The target was a VOC family protein from Alphaproteobacteria.

Target sequence: MIDHVILTVSDFGRSVPFYEDVLKPLGLTDVTDFPGQDGHPHLKGFGTNGAWFLWLKEGQAEPNAVHVGLVAASQKKVREFHDAAVAAGASVKTAPGPQLQYFPDYFATWILDPDGHDIEVVNKTGRAD

Starting antibody Fv, numbered sequentially along each chain: VH: QVQLQESGPGLVKPSETLSLTCTVSGFSVRNQIWHWVRQAPGKGLEWLGVILPAGMTRYNTPFTSRLTISVDTSKNQFSLKLSSVTAADTAVYYCAREYADGFDHWGQGTLVTVSS VL: EIVLTQSPDFQSVTPKEKVTITCRASQSVSNNLHWYQQKPDQSPKLLIKHATTLQSGIPSRFSGSGSGTDFTLTINSLEAEDAATYYCQQSKFIPFTFGQGTKLEIK

This is the structural model for those sequences.
């Protein structure tokens, strides 16, 4: 069980609005800002119902070093994530579609965030909408 | 439905450690942002510190060497320890939840008196 | 550390009148300024978040305005139950800080 993820991004001005837009279909609509202190980074948090699961910190990003898979409740939500990412200028690695070589009903998309982090969104329940 | 309740000794001797627990009801202590705030008798509110989901803590400057905030997920609690107390640490102590930058839930407060 | 200076420290007011409480920050806190009400022998209660956002369950007679360094809490038609101490609090910089408080009493 993963408690949380912290991603290093090169520029909050680019990445915070990007994640605000693309995480909405996944239900991670709550945002918090936590200021830095000596030895502790400034953090931007994303979550739901007062719980925070994805954090961003500003620093030197390492493209191609990170792959994160996020759960979507339906195949429609996978497409909504992809469409929001394209509208925000993301590069698409793999458009929304079935990936049955992994599991039955595996439906996913892969995009690169502004720093080249590989973000996958997947539905495995087969629910269309 | 979220409820916070402070508990711990109401009297602590100088130089000893003040230890308080906040019991969380109505949802999990996990993945939340938890604060301690205090109020000396007849005085204003003073922020003490915070614990984030990663177990990361931030403490107000005068407390950096004396304060520890921790979480116990098995008991659905978070706690405060303040070492080397003096009479200046006499206050009502509040636990609080932060939600999107505001302290939206507070405990009822517990008075801790530091006296010989 | 950010100093929040409230004005006035104390005010005795007549019911139904408009009350204005100010909070001045020693440097900009953008909109990361929040207002709390504390009645005697009670814990603080969040009224306004991010300078202007009224919290659920808070009467509409309360409003907030401002950004940067100058902020205002307004009670448009004071009621007897509004007798309390009011605090501003900033969350832009660690350590978080509160104003010294403004005590409202009913005449």

All the structures and binding outcomes that follow were computed, and none was measured.

## Mutant 1

We begin with heavy-chain Q32F+I33E plus light-chain F93K, which was predicted to impair binding. In the starting design, our baseline, heavy-chain Q32 hydrogen-bonded to the backbone of target G50, heavy-chain I33 lay against target W52 and W55, and light-chain F93 grazed target P35. The mutant could not be placed reliably. A charge beside the tryptophans may have been costly, but the three mutations shared one result.

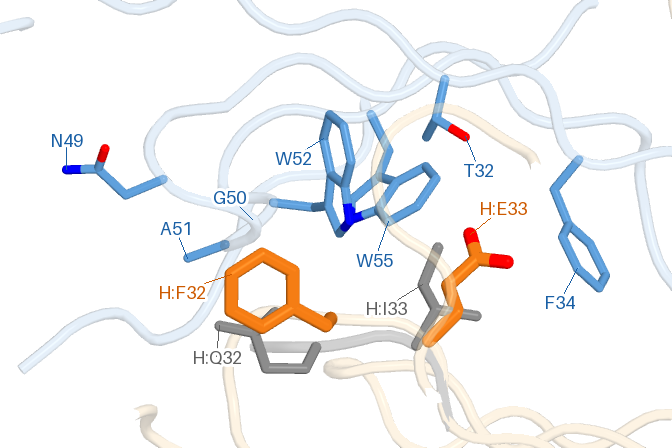
Heavy-chain Q32F+I33E is overlaid on the baseline pose near target G50, W52 and W55, with old side chains gray, new ones orange and target residues blue. The close-ups each come from a single predicted structure, whose polar contacts are dashed; only those that persist from model to model count as bonds in the text.

## Mutant 2

With heavy-chain E98D+D101N, predicted affinity increased greatly. Heavy-chain N101 kept the hydrogen bond to the backbone of target D33 but lost the one to T32, while position 98 stayed marginal. Heavy-chain Y99 gained contact with target N49, and heavy-chain Y59 lost its backbone bond to target Q37.

Those contacts hardly explained so large a gain. Perhaps removing a negative charge near target D30 and D33 eased repulsion, although neither mutation was tested alone. This became the baseline.

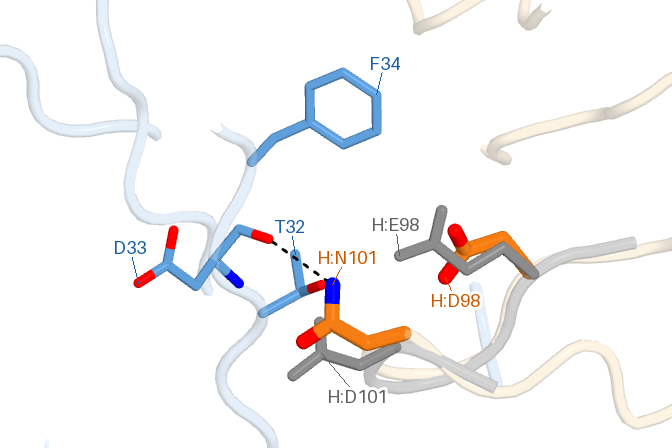
Heavy-chain E98D+D101N is shown with target T32, D33 and F34.

## Mutant 3

Heavy-chain Q32F, now on its own, was far inferior by the score. The glutamine had rested against target G50 and A51, and with phenylalanine no dependable complex emerged. A rigid ring probably had too little room so close to the target's backbone.

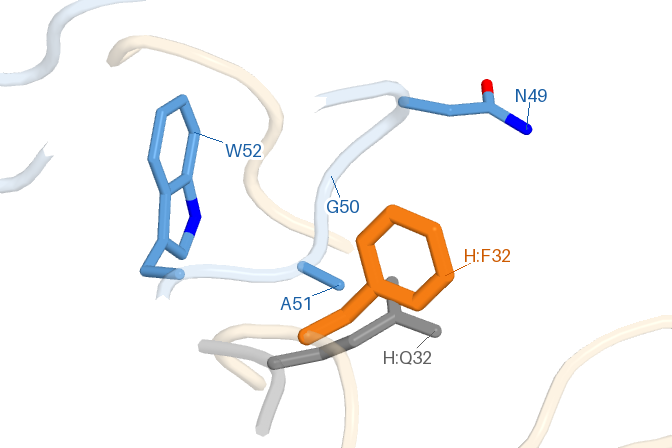
Heavy-chain Q32F is overlaid on the baseline pose beside target N49, G50 and A51.

## Mutant 4

Heavy-chain N31T+I33W was predicted to impair binding severely. Consider what heavy-chain N31 had been doing: it hydrogen-bonded to the side chain and backbone of target D3, touched A51 and F53, and paired backbones with W52. Threonine may have disrupted that network, or the new tryptophan may have crowded target W52 and W55. The mutant's placement was too uncertain to say.

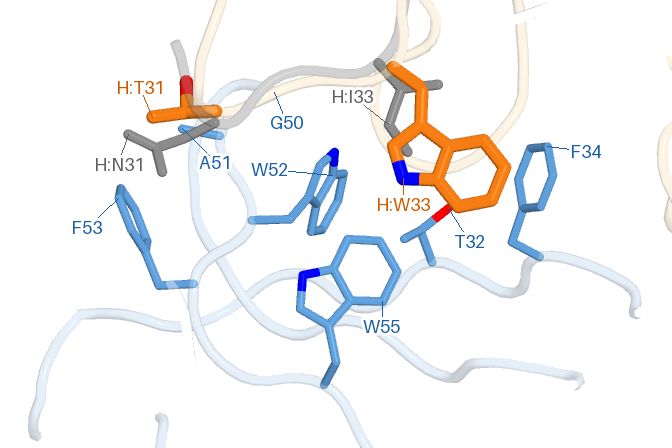
Heavy-chain N31T+I33W is superimposed on the baseline pose near target A51, W52, F53 and W55.

## Mutant 5

Heavy-chain A100D left predicted affinity about the same. Alanine had touched target W52, whereas aspartate contacted and hydrogen-bonded to target T32, and heavy-chain I33 picked up target F34. The new bond may only have repaid the cost of taking a charge out of water. The baseline kept alanine.

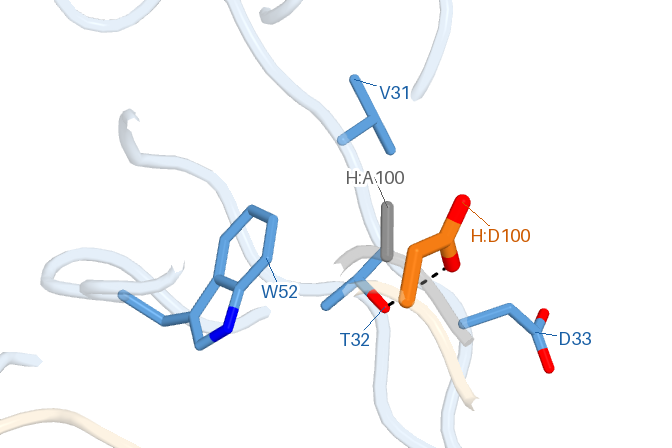
Heavy-chain A100D appears with target T32, D33 and W52.

## Mutant 6

For heavy-chain I33R+T57H, predicted affinity decreased sharply, and the bound arrangement was unresolved. Heavy-chain T57 had only brushed target H40, while I33 had been seated against the target's tryptophans. A long, charged arginine in that nonpolar spot was therefore the likelier cause, though it was not isolated.

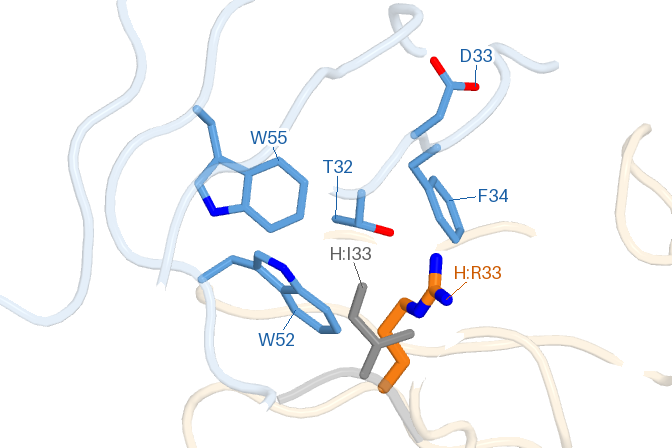
Heavy-chain I33R is shown near target F34, W52 and W55.

## Mutant 7

Heavy-chain R58H was roughly level with the baseline by the score and was not kept. Histidine lay against target F34 and H40, just as arginine had. Light-chain I94 gained a backbone hydrogen bond to target Q37, while heavy-chain M56 lost target L43. Arginine's charge seemed dispensable in this baseline.

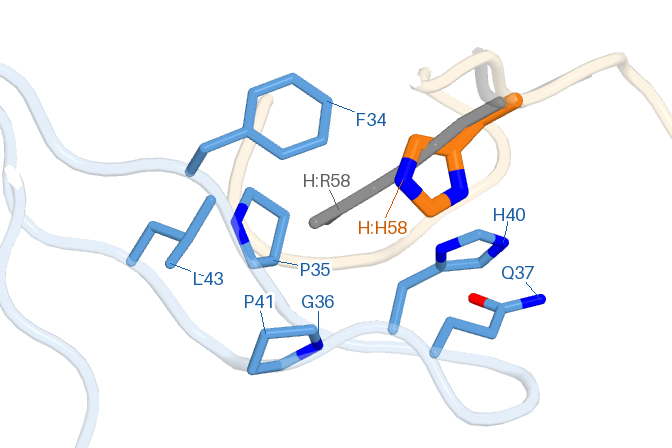
Heavy-chain R58H is drawn with target F34, Q37 and H40.

## Mutant 8

Next came heavy-chain L52Y, which was predicted to impair binding greatly. Leucine had made a hydrophobic contact with target F34, and the tyrosine mutant found no trustworthy fit. You might expect one ring to welcome another, but tyrosine's extra length and hydroxyl were apparently hard to accommodate.

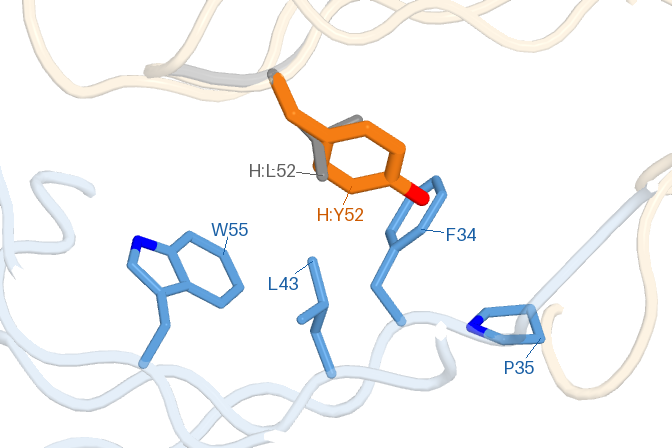
Heavy-chain L52Y is laid over the baseline pose near target F34, L43 and W55.

## Mutant 9

Heavy-chain N31V+T57F+R97Q was inferior by the score. Valine preserved the contacts with target A51, W52 and F53 but gave up the hydrogen bonds to D3. Glutamine lost the bond that heavy-chain R97 had made to the backbone of target N49, while phenylalanine settled against target H40. Other contacts came and went. The lost polar bonds plausibly outweighed the gains, though no single mutation could be blamed.

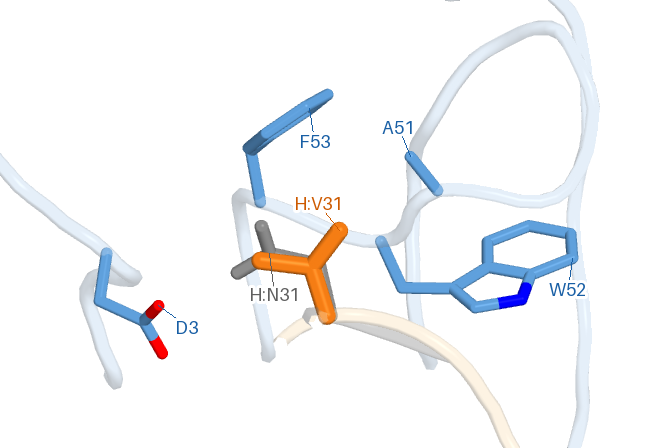
Heavy-chain N31V is shown with target D3, A51, W52 and F53.

## Mutant 10

With heavy-chain R58V, predicted affinity was essentially unchanged. Even valine maintained contact with target F34 and H40, although heavy-chain M56 again lost target L43. Taken with the histidine result, this suggested that quite different side chains could cover this surface. Arginine stayed in the baseline.

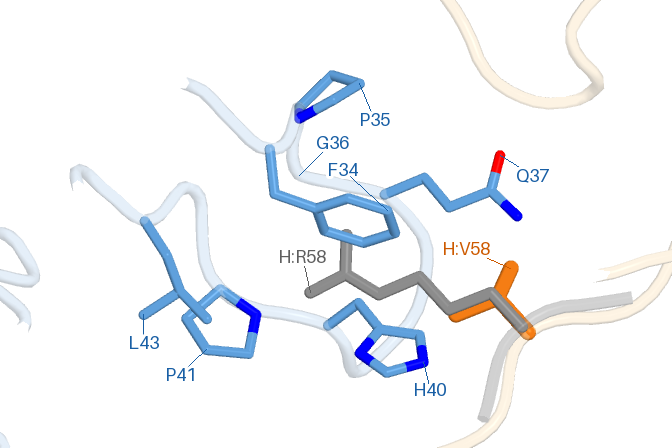
Heavy-chain R58V appears beside target F34, H40 and L43.

## Mutant 11

Heavy-chain I33Q produced a large decrease in predicted affinity. Where isoleucine had nestled against target W52 and W55, glutamine yielded no convincing complex. This time position 33 changed alone, so we had firmer grounds to infer that the aromatic patch disfavored a polar partner.

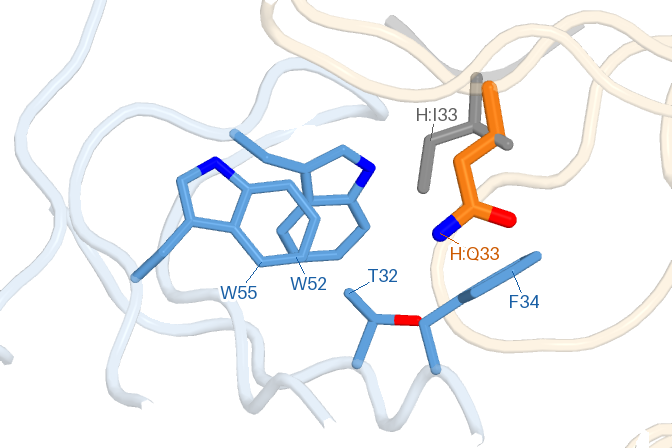
Heavy-chain I33Q is overlaid on the baseline pose with target T32, F34, W52 and W55.

## Mutant 12

What about heavy-chain I33M? It was predicted to impair binding, though less than glutamine. Methionine retained target W55 and reached T32 and F34, but lost W52. Being hydrophobic was apparently not enough, and isoleucine's compact, branched shape probably mattered too.

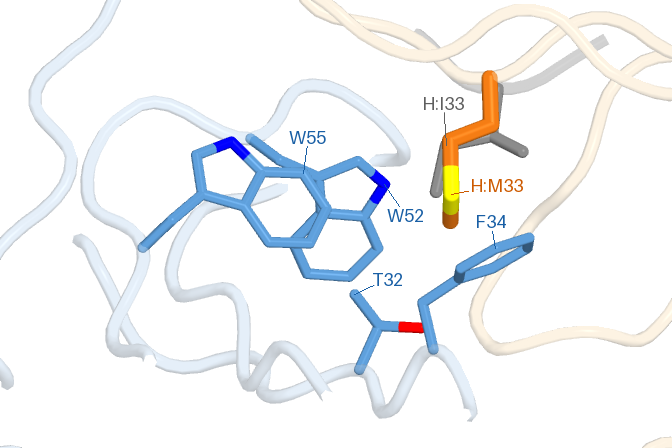
Heavy-chain I33M is shown among target T32, F34, W52 and W55.

## Mutant 13

Heavy-chain A54G was predicted to improve binding. Alanine had leaned on target H4, whereas glycine only skimmed D3 and H4. Around it, heavy-chain M56 traded target L43 for F34 and H40, heavy-chain R58 hydrogen-bonded to the backbone of target Q37, and light-chain I94 lost its packing against that glutamine. Removing a methyl group may have let the CDR-H2 loop settle more comfortably. Glycine joined the baseline.

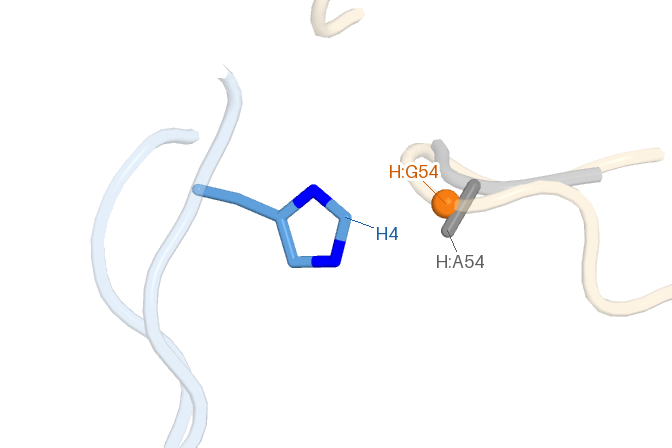
Heavy-chain A54G is drawn next to target H4.

## Mutant 14

Heavy-chain P53W was inferior to this new baseline by the score. Proline had contacted target W55, and tryptophan added H4 and I6. However, heavy-chain M56 lost target F34 and H40, and heavy-chain R58 lost its bond to target Q37. The bulky ring seemed to gain its contacts at the expense of the rest of the loop.

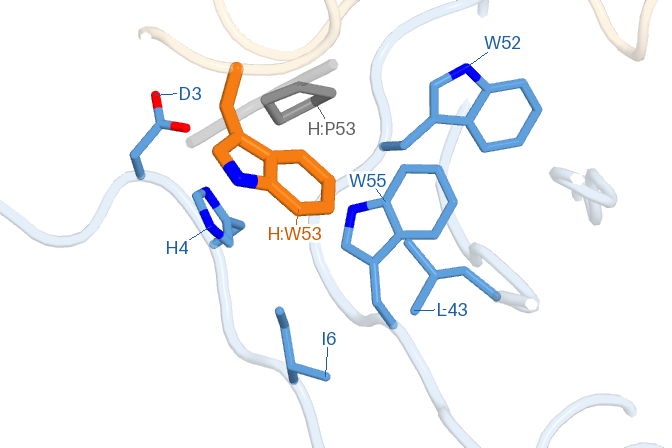
Heavy-chain P53W appears with target H4, I6 and W55.

## Mutant 15

Predicted affinity decreased steeply with heavy-chain R97Y. Arginine had hydrogen-bonded to the backbone of target N49, while tyrosine made only glancing contact with N49 and G50. New hydrogen bonds appeared elsewhere, but heavy-chain Q32 lost target G50 and heavy-chain M56 returned to target L43. As with R97Q, the N49 bond was gone, suggesting that arginine's reach helped hold this target loop.

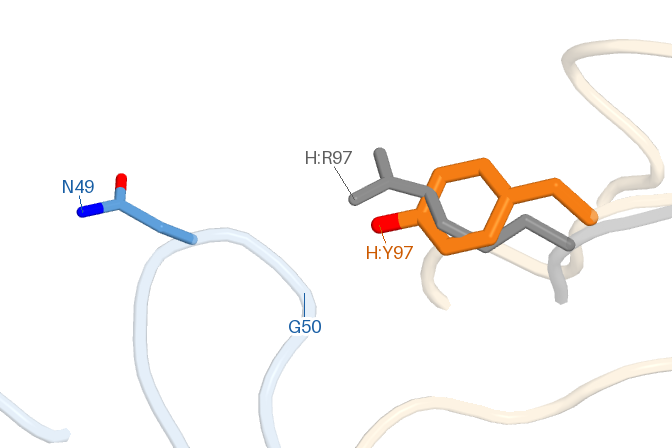
Heavy-chain R97Y is shown beside target N49 and G50.

## Mutant 16

Heavy-chain P53R+Y99F was markedly inferior by the score, with no reliable binding geometry. Proline had sat against target W55. Tyrosine had hydrogen-bonded to target D30 while lying across N49, G50 and W52. Introducing a charge by W55 could have hurt, as could deleting the hydroxyl that served D30, and this pair could not separate the two.

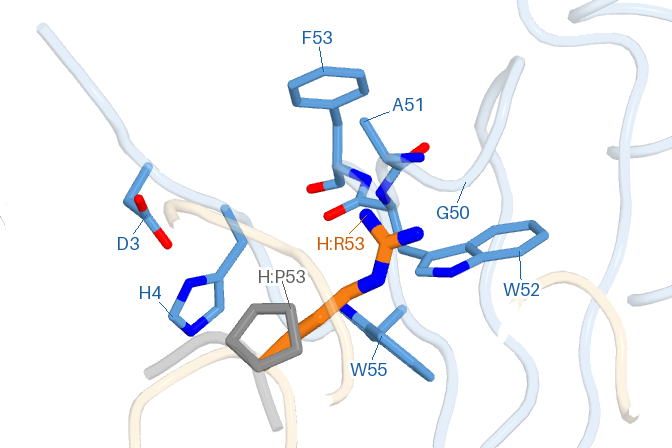
Heavy-chain P53R is superimposed on the baseline pose near target D3, H4 and W55.

## Mutant 17

Heavy-chain P53F plus light-chain N32K+S91T increased predicted affinity. Phenylalanine extended proline's contact with target W55 to H4, I6 and L43, and the loop contacts lost with tryptophan survived. Light-chain K32 reached target D33, where asparagine had made no lasting contact. Light-chain position 91 still only grazed target P35, and light-chain F96 lost target F34.

Better hydrophobic filling and a positive charge beside an aspartate were both plausible contributors, but neither was isolated. All three mutations were carried forward.

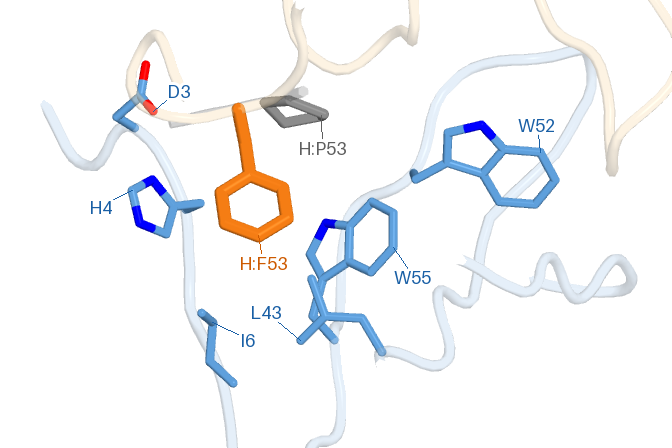
Heavy-chain P53F is drawn with target H4, I6, L43 and W55.

## What the predictions favored

Mutant 17 was the best design overall, far superior to the start by the score, with a confidently modelled interface. It carried heavy-chain P53F+A54G+E98D+D101N and light-chain N32K+S91T.

Final sequence: VH: QVQLQESGPGLVKPSETLSLTCTVSGFSVRNQIWHWVRQAPGKGLEWLGVILFGGMTRYNTPFTSRLTISVDTSKNQFSLKLSSVTAADTAVYYCARDYANGFDHWGQGTLVTVSS VL: EIVLTQSPDFQSVTPKEKVTITCRASQSVSNKLHWYQQKPDQSPKLLIKHATTLQSGIPSRFSGSGSGTDFTLTINSLEAEDAATYYCQQTKFIPFTFGQGTKLEIK

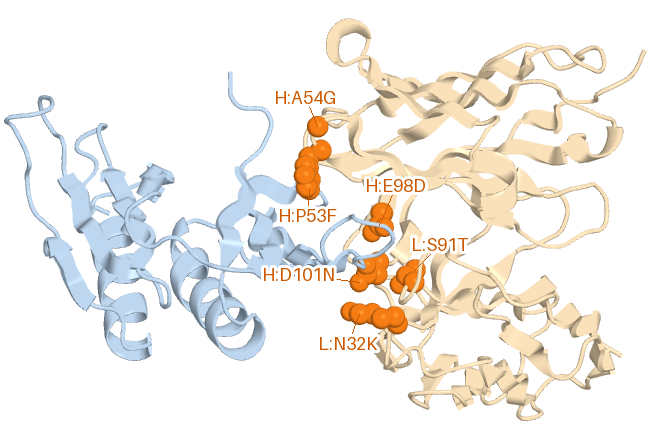
The whole final complex shows the target in pale blue and the binder in pale orange, with side chains that differ from the start as orange spheres.

So what did this target want? First, the predictions favored closely fitted nonpolar side chains on its aromatic surface. Heavy-chain I33 covered target W52 and W55, heavy-chain V50, L52 and M56 gathered at target F34, and light-chain I94 and F96 met target P35. Glycine was preferred to alanine at heavy-chain 54, and phenylalanine at 53 belonged to the best combination.

Second, they favored polar groups with the reach to make hydrogen bonds: heavy-chain N31 to target D3, heavy-chain R97 to the backbone of target N49, and heavy-chain Y99 to target D30. Near target D33, the best design carried neutral heavy-chain N101 and positive light-chain K32, although each arrived with other mutations. Heavy-chain 58 and 100 tolerated the alternatives tried.

Finally, the predictions argued against aromatic replacements such as heavy-chain Q32F, L52Y and R97Y, against tryptophan at heavy-chain 53, and against every mutant that replaced heavy-chain I33. They favored side chains that fitted while leaving their neighbors' contacts intact, and added contact alone did not ensure higher predicted affinity.